Biochemist: Which surface does this nanobody cover on its target, a TonB family protein from Bradyrhizobium?
The target is: MSSFQGQMRRAVESALIYPASARATGQHGRARVTFDYLDGRVSGISLSQSSGSSVLDQAALATIRSAHYPPPPPEMSHRTLHLSIFVEFKGGT
The starting binder is: QVQLQESGGGLVQAGGSLRLSCAASGSILSIGFMTWYRQAPGKQREWVATMSGDGRTDYASSVEGRFTLSRDNAKNTVYLQMNSLKPEDTAVYYCNLLTRKSLYWGQGTQVTVSS

Here is the predicted structure of the unmutated complex.
Amino acid sequence: MSSFQGQMRRAVESALIYPASARATGQHGRARVTFDYLDGRVSGISLSQSSGSSVLDQAALATIRSAHYPPPPPEMSHRTLHLSIFVEFKGGT
Amino acid sequence: QVQLQESGGGLVQAGGSLRLSCAASGSILSIGFMTWYRQAPGKQREWVATMSGDGRTDYASSVEGRFTLSRDNAKNTVYLQMNSLKPEDTAVYYCNLLTRKSLYWGQGTQVTVSS
Repeated sequence: MSSFQGQMRRAVESALIYPASARATGQHGRARVTFDYLDGRVSGISLSQSSGSSVLDQAALATIRSAHYPPPPPEMSHRTLHLSIFVEFKGGT
Repeated sequence: QVQLQESGGGLVQAGGSLRLSCAASGSILSIGFMTWYRQAPGKQREWVATMSGDGRTDYASSVEGRFTLSRDNAKNTVYLQMNSLKPEDTAVYYCNLLTRKSLYWGQGTQVTVSS
């Protein structure tokens, strides 16, 4: 279970869309996105916590839609999971 | 600079169809996410549908099965085919494009569905 959650987070991180104009203007934060996962596909995607930036919120939703998710562990096959992930937009360092 | 122009709105009777267009200049649509939103008077803006750069589509449950996204890369345009229209679909429809550079909005096109 913890390995699968780590794989999900890595998939989201690998798909991260951080618009350059938002980064250049110092927009940062994190948005919480909730969604359903079923056998590698996501649906029911919604924002449960805003980042404070409408651009970053749109980017968070797009990130979740675009990620390439791992297959489920065998015990979760053909079961809908209700997941919540923070999409984090860290400012430049 | 990126500009988006919606077109294809109008007045239609319930059960009818319209095709909205969102044409982009200054950027190629396939490098970003093209999203349709709608806003009825006095209500919050509602997500309708999104096409990813790779062509994947996703729809709000209220429109799934009735609305279809397509893209013409030669014209740099995304289409929203709206069938079986209901009065509840009456709204200003906006497209936006999210790219690695920024988020861009169109000006909106009015869709009015009469009973």

Structural biologist: A patch of helices and adjoining loops, around target I17 to S21 and V55 to S66. Numbering is sequential along each chain, with no antibody scheme. All structures and rankings here are computed, and none has experimental support. Each step is compared with the template, the best design so far.

Biochemist: The first swap in the binder is F33Y, in CDR1.

Structural biologist: It ranks lower. F33 rests against target I17, A62 and S66. Tyrosine adds a hydrogen bond to S66 but loses A62, apparently a poor trade.

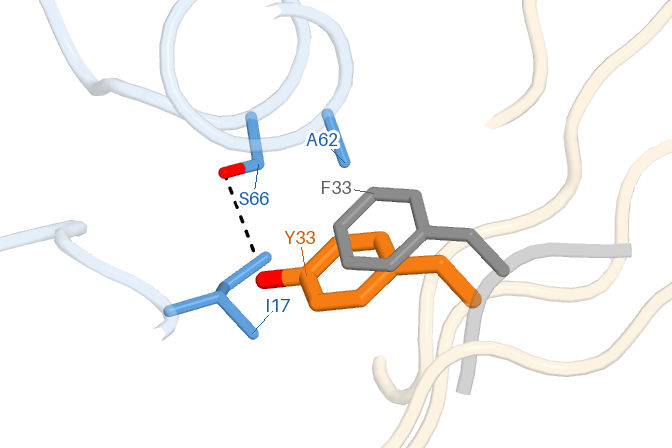
F33Y beside target I17, A62 and S66, with the old side chain gray, the new one orange and target residues blue. Dashes in these pictures mark polar contacts in a single prediction; the text goes by what most predictions agree on, which may be fewer bonds.

Biochemist: What about T99V, in CDR3?

Structural biologist: That ranks far lower, with no reliable placement of the binder. T99 only grazes target I17 and P19, so contacts explain little. Valine is nearly the same shape, which suggests the hydroxyl matters, perhaps to the loop's conformation.

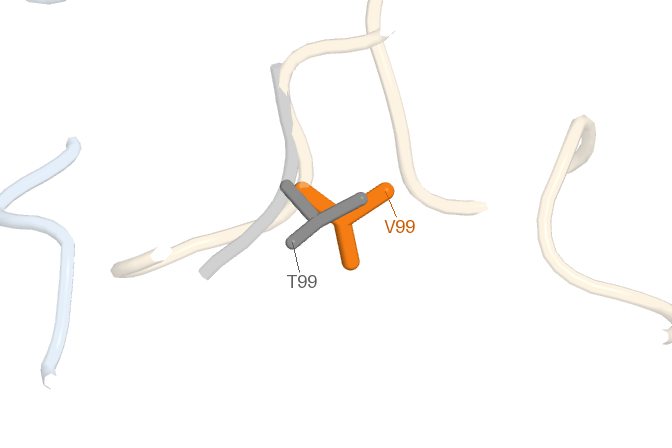
T99V, overlaid on the template's pose.

Biochemist: D58E in CDR2, with L103N in CDR3?

Structural biologist: Far lower, and the docking is uncertain. D58 forms a salt bridge with target R65, while L103 lies against target V55 and Q58. Lengthening the acid or making the leucine polar could each be responsible.

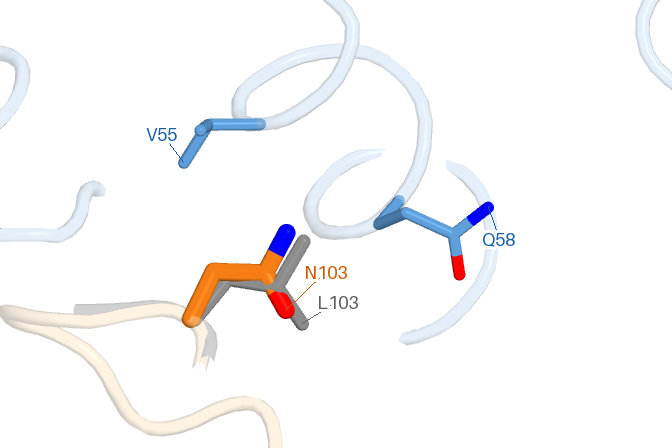
L103N overlaid on the template's pose, near target V55 and Q58.

Biochemist: And F33W with L103V?

Structural biologist: The pair ranks far lower, without a dependable complex. Tryptophan may crowd target I17, A62 and S66, or valine may fall short of V55 and Q58.

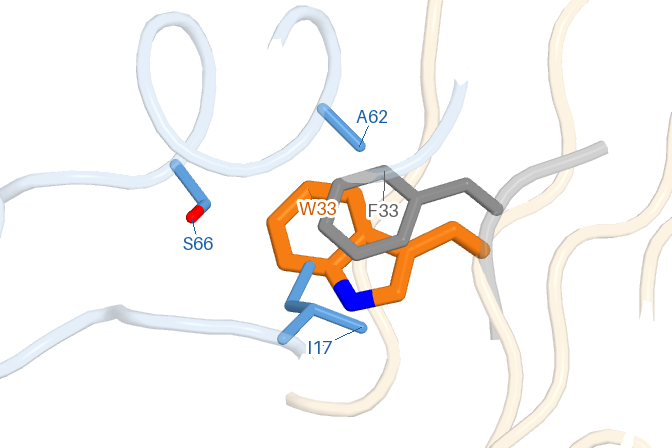
F33W with target I17, A62 and S66.

Biochemist: Next comes D58R, plus L98A in CDR3.

Structural biologist: Far lower, with no trustworthy arrangement. Arginine would bring a like charge to target R65, and alanine removes most of the side chain touching target A59. Either might hurt.

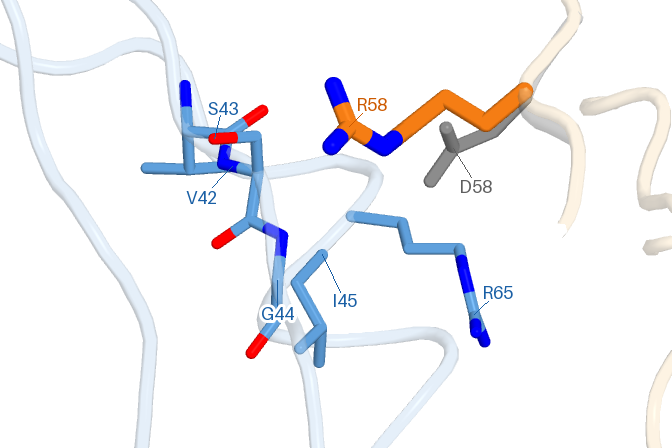
D58R overlaid on the template's pose, near target I45 and R65.

Biochemist: K101F, also in CDR3?

Structural biologist: It ranks higher and becomes the template. K101 hydrogen-bonds through its backbone to target A20 and S21. Phenylalanine keeps those bonds and adds close contact with both residues, which plausibly accounts for the gain.

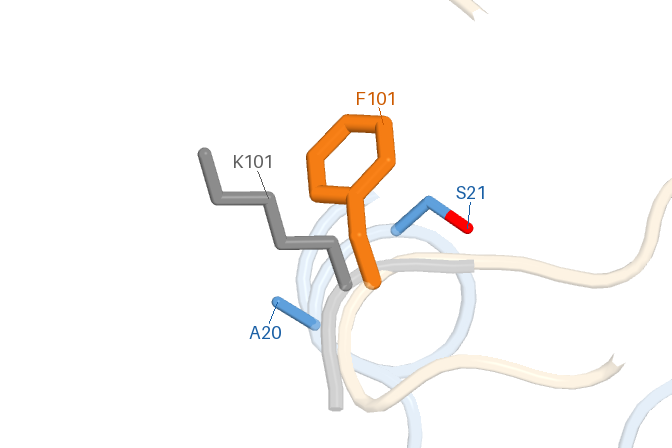
K101F with target A20 and S21.

Biochemist: How do its neighbors T99I and R100Y fare?

Structural biologist: They rank far lower, and the binder's position is unresolved. T99 skims target P19, and R100 bonds backbone to backbone with target A20. Tyrosine could in principle keep that bond, so the loop's shape may be the issue.

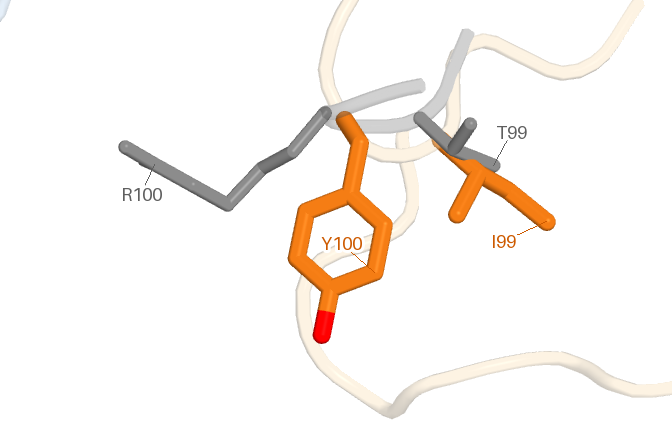
T99I and R100Y, overlaid on the template's pose.

Biochemist: What does F33Y do on this template?

Structural biologist: It ranks lower here too. This time tyrosine touches target I17, A62 and S66 just as phenylalanine does, so losing A62 cannot be the whole explanation. The contacts leave the cause open.

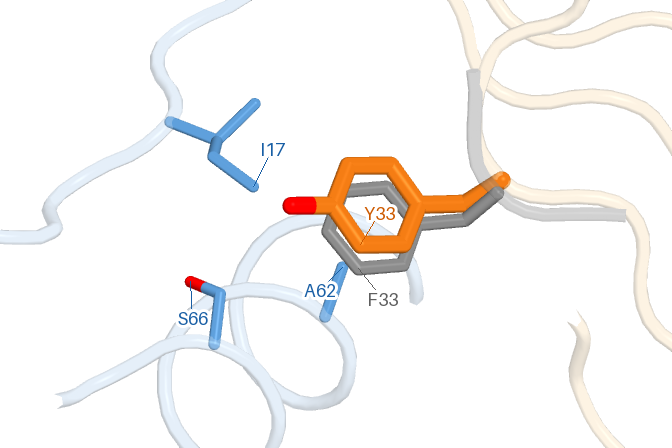
F33Y with target I17, A62 and S66.

Biochemist: Now L29S and F33V, both in CDR1.

Structural biologist: Together they rank higher, and both carry forward. Position 29 has no lasting target contact either way, and V33 retains only target A62. Elsewhere, binder L98 gains target I17, D54 hydrogen-bonds to target H68, and R56 reaches the backbone of target A67. Less bulk at 33 may let the neighboring loops settle closer, though neither swap is isolated.

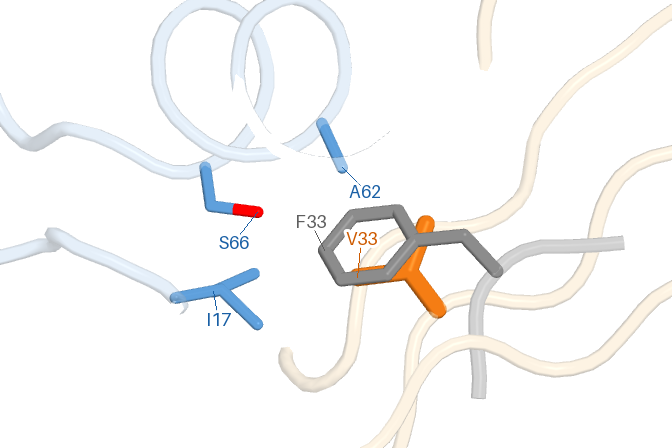
F33V with target I17, A62 and S66.

Biochemist: D54E and R56N, in CDR2?

Structural biologist: That step ranks far lower. D54's bond to target H68 goes, as do R56's bonds to the backbone of target S66 and A67. Both replacements merely brush H68, so the loop seems to lose its hold.

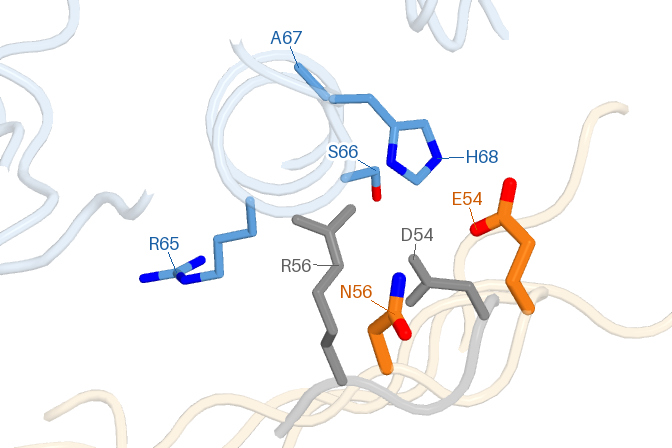
D54E and R56N with target R65, S66, A67 and H68.

Biochemist: In the same loop, S52D with R56P?

Structural biologist: Far lower, with no credible docking. S52 sits lightly against target R65 and S66. Aspartate adds charge there, while proline cannot donate R56's hydrogen bonds and may distort the loop.

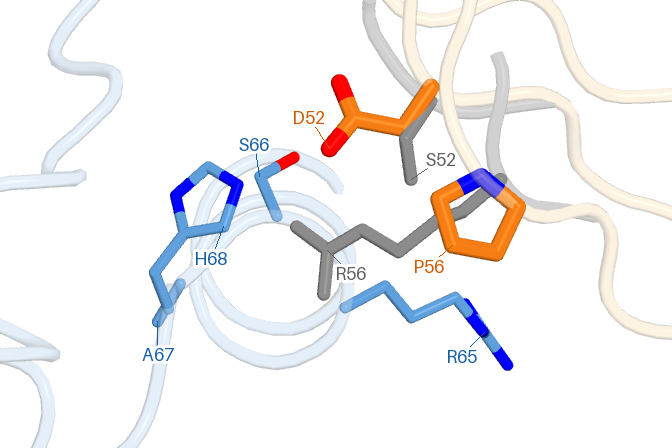
S52D and R56P overlaid on the template's pose, near target R65 to H68.

Biochemist: T99I by itself?

Structural biologist: Alone it ranks far lower, again leaving the placement uncertain. T99 hardly meets target I17 and P19, yet both nonpolar replacements fare badly. That fits a structural role for its hydroxyl, without proving one.

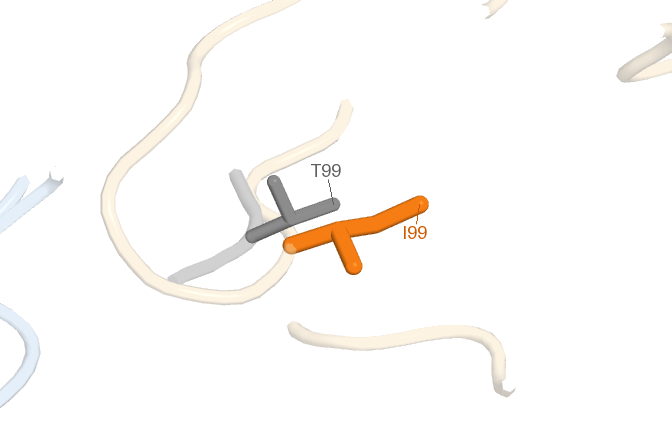
T99I, overlaid on the template's pose.

Biochemist: And R56W?

Structural biologist: It ranks far lower. Tryptophan leans against target S66 and H68 but loses arginine's bonds to the S66 and A67 backbone. Aromatic contact evidently does not compensate.

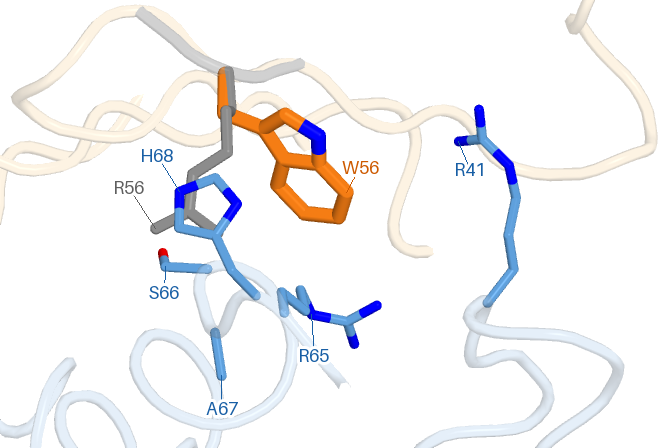
R56W near target R65 to H68, with the old binder overlaid on the new pose.

Biochemist: What of L98E and S102D, in CDR3?

Structural biologist: They rank far lower, and no convincing complex emerges. L98 covers target I17 and A59, a nonpolar spot where burying a charge should be costly. Aspartate may also upset S102's hydrogen bond to target S21.

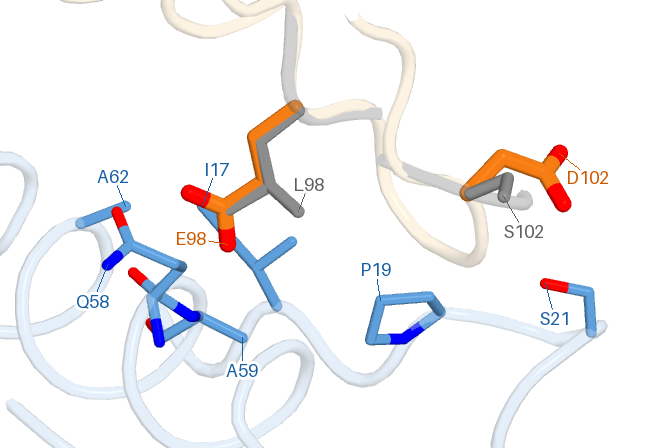
L98E and S102D overlaid on the template's pose, near target I17, S21 and A59.

Biochemist: Then F101K, restoring the lysine, with L103M.

Structural biologist: This ranks higher and is the new template. K101 keeps the backbone bonds to target A20 and S21 but gives up phenylalanine's close fit against S21. M103 meets target V55 and Q58, as leucine does. Since phenylalanine outranks lysine earlier, flexible methionine may supply the gain, but the contacts don't show it.

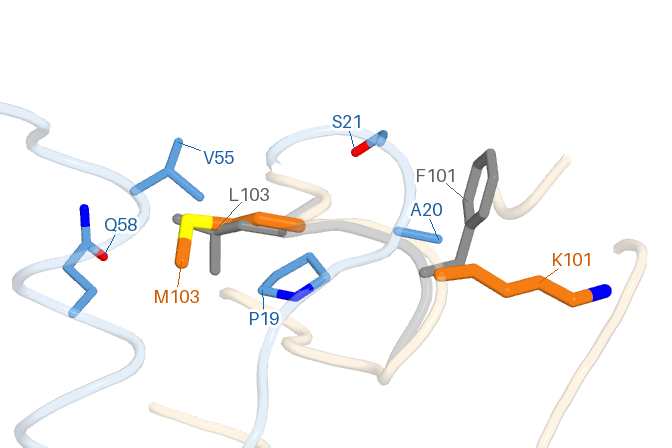
F101K and L103M with target A20, S21, V55 and Q58.

Biochemist: D54E with L98I?

Structural biologist: Far lower, although both swaps are conservative. E54 keeps the bond to target H68, while I98 holds target A59 but exchanges I17 for Q58. Losing I17 is a plausible cause, though the longer acid may contribute.

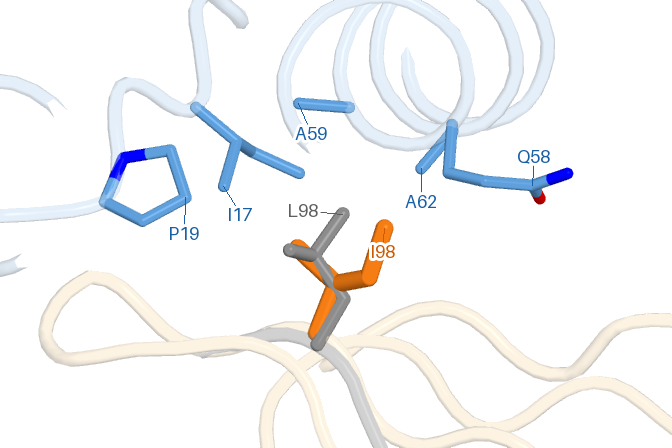
L98I with target I17, Q58, A59 and A62.

Biochemist: How about R56K and R100N?

Structural biologist: The combination ranks lower. N100 preserves the backbone bond to target A20. K56 bonds to the backbone of target R65 and A67 but leaves S66, which binder S52 now touches and hydrogen-bonds. Lysine may be a partial substitute for arginine, though the effects can't be separated.

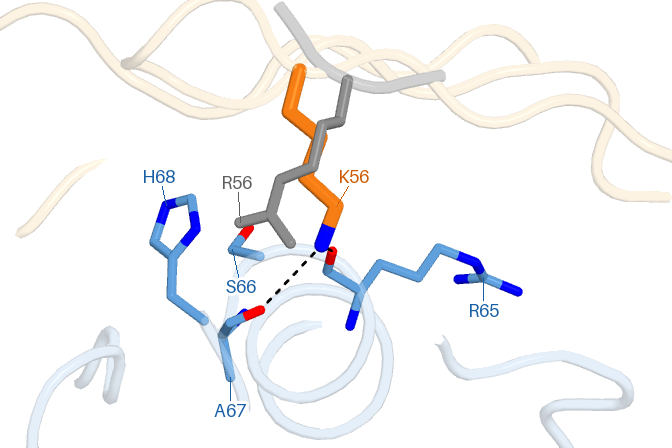
R56K with target R65, S66, A67 and H68.

Biochemist: D54S with S102Q?

Structural biologist: It ranks far lower. S54 scarcely reaches target H68, and Q102 touches target S21 without serine's hydrogen bond. Framework Y37 also loses its bond to target Q58, which binder W105 now contacts. The lost bonds probably outweigh that addition.

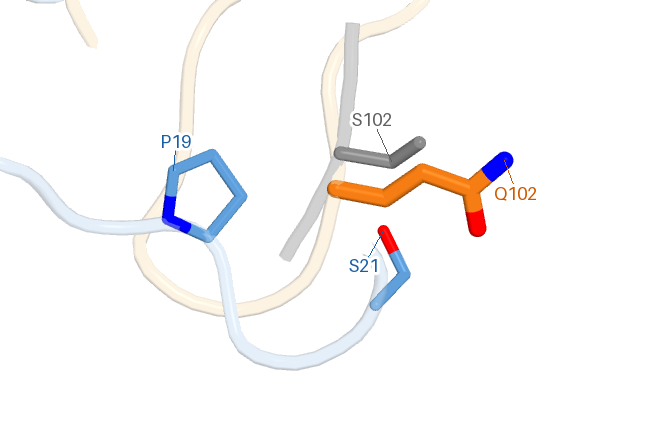
S102Q with target P19 and S21.

Biochemist: And M103D?

Structural biologist: Far lower, with the binder docked differently. Aspartate leaves target V55 and Q58, lies by P19 and S21, and hydrogen-bonds to A20 and S21. The original site apparently prefers a nonpolar side chain, and the new bonds don't make up for leaving it.

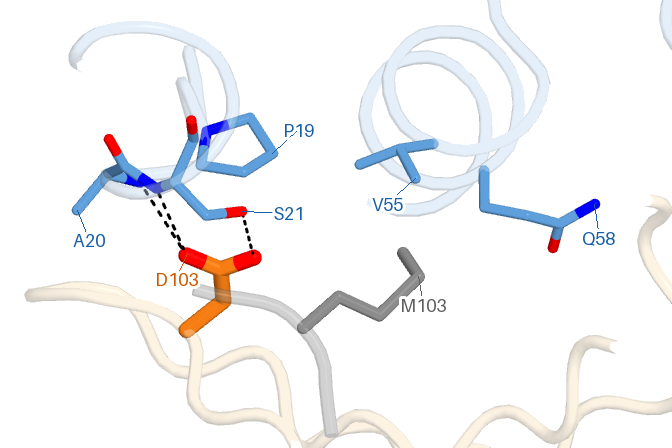
M103D with target P19, A20, S21, V55 and Q58.

Biochemist: Which design is best overall?

Structural biologist: The one carrying L29S, F33V and L103M, with lysine back at 101. It ranks far higher than the start, and its interface is predicted with confidence.
Its sequence is: QVQLQESGGGLVQAGGSLRLSCAASGSISSIGVMTWYRQAPGKQREWVATMSGDGRTDYASSVEGRFTLSRDNAKNTVYLQMNSLKPEDTAVYYCNLLTRKSMYWGQGTQVTVSS

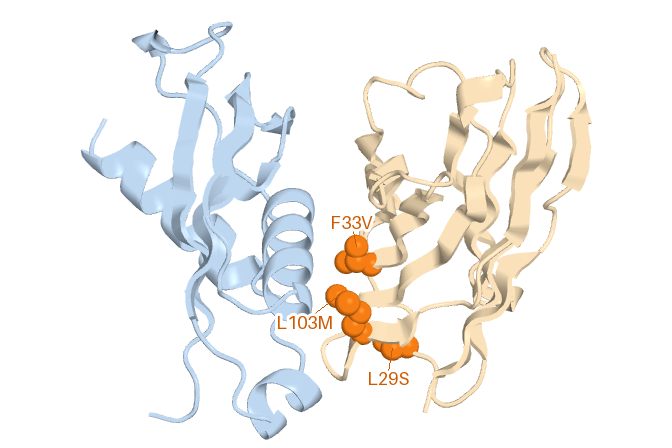
The final complex, with the target pale blue, the binder pale orange and side chains differing from the start as orange spheres.

Biochemist: So what does this target want from a binder?

Structural biologist: The predictions favor nonpolar side chains over its helical face: leucine at binder 98 against target I17 and A59, methionine at 103 against V55 and Q58, and valine at 33, seen only alongside S29, against A62.

Around these they favor well-matched polar groups. Binder D54 bonds to target H68, R56 to the S66 and A67 backbone, and Y37 to Q58. Binder D58 pairs with target R65, which W47 and T50 also contact. In CDR3, the backbone at 100 and 101 holds target A20 and S21, helped by S102, and position 101 accepts lysine or phenylalanine.

The clearest things to avoid are tyrosine at 33, valine or isoleucine at 99, tryptophan at 56 and aspartate at 103. Changes at 54, 58, 98 and 102 also rank poorly, but appear only in pairs, so those warnings are less certain.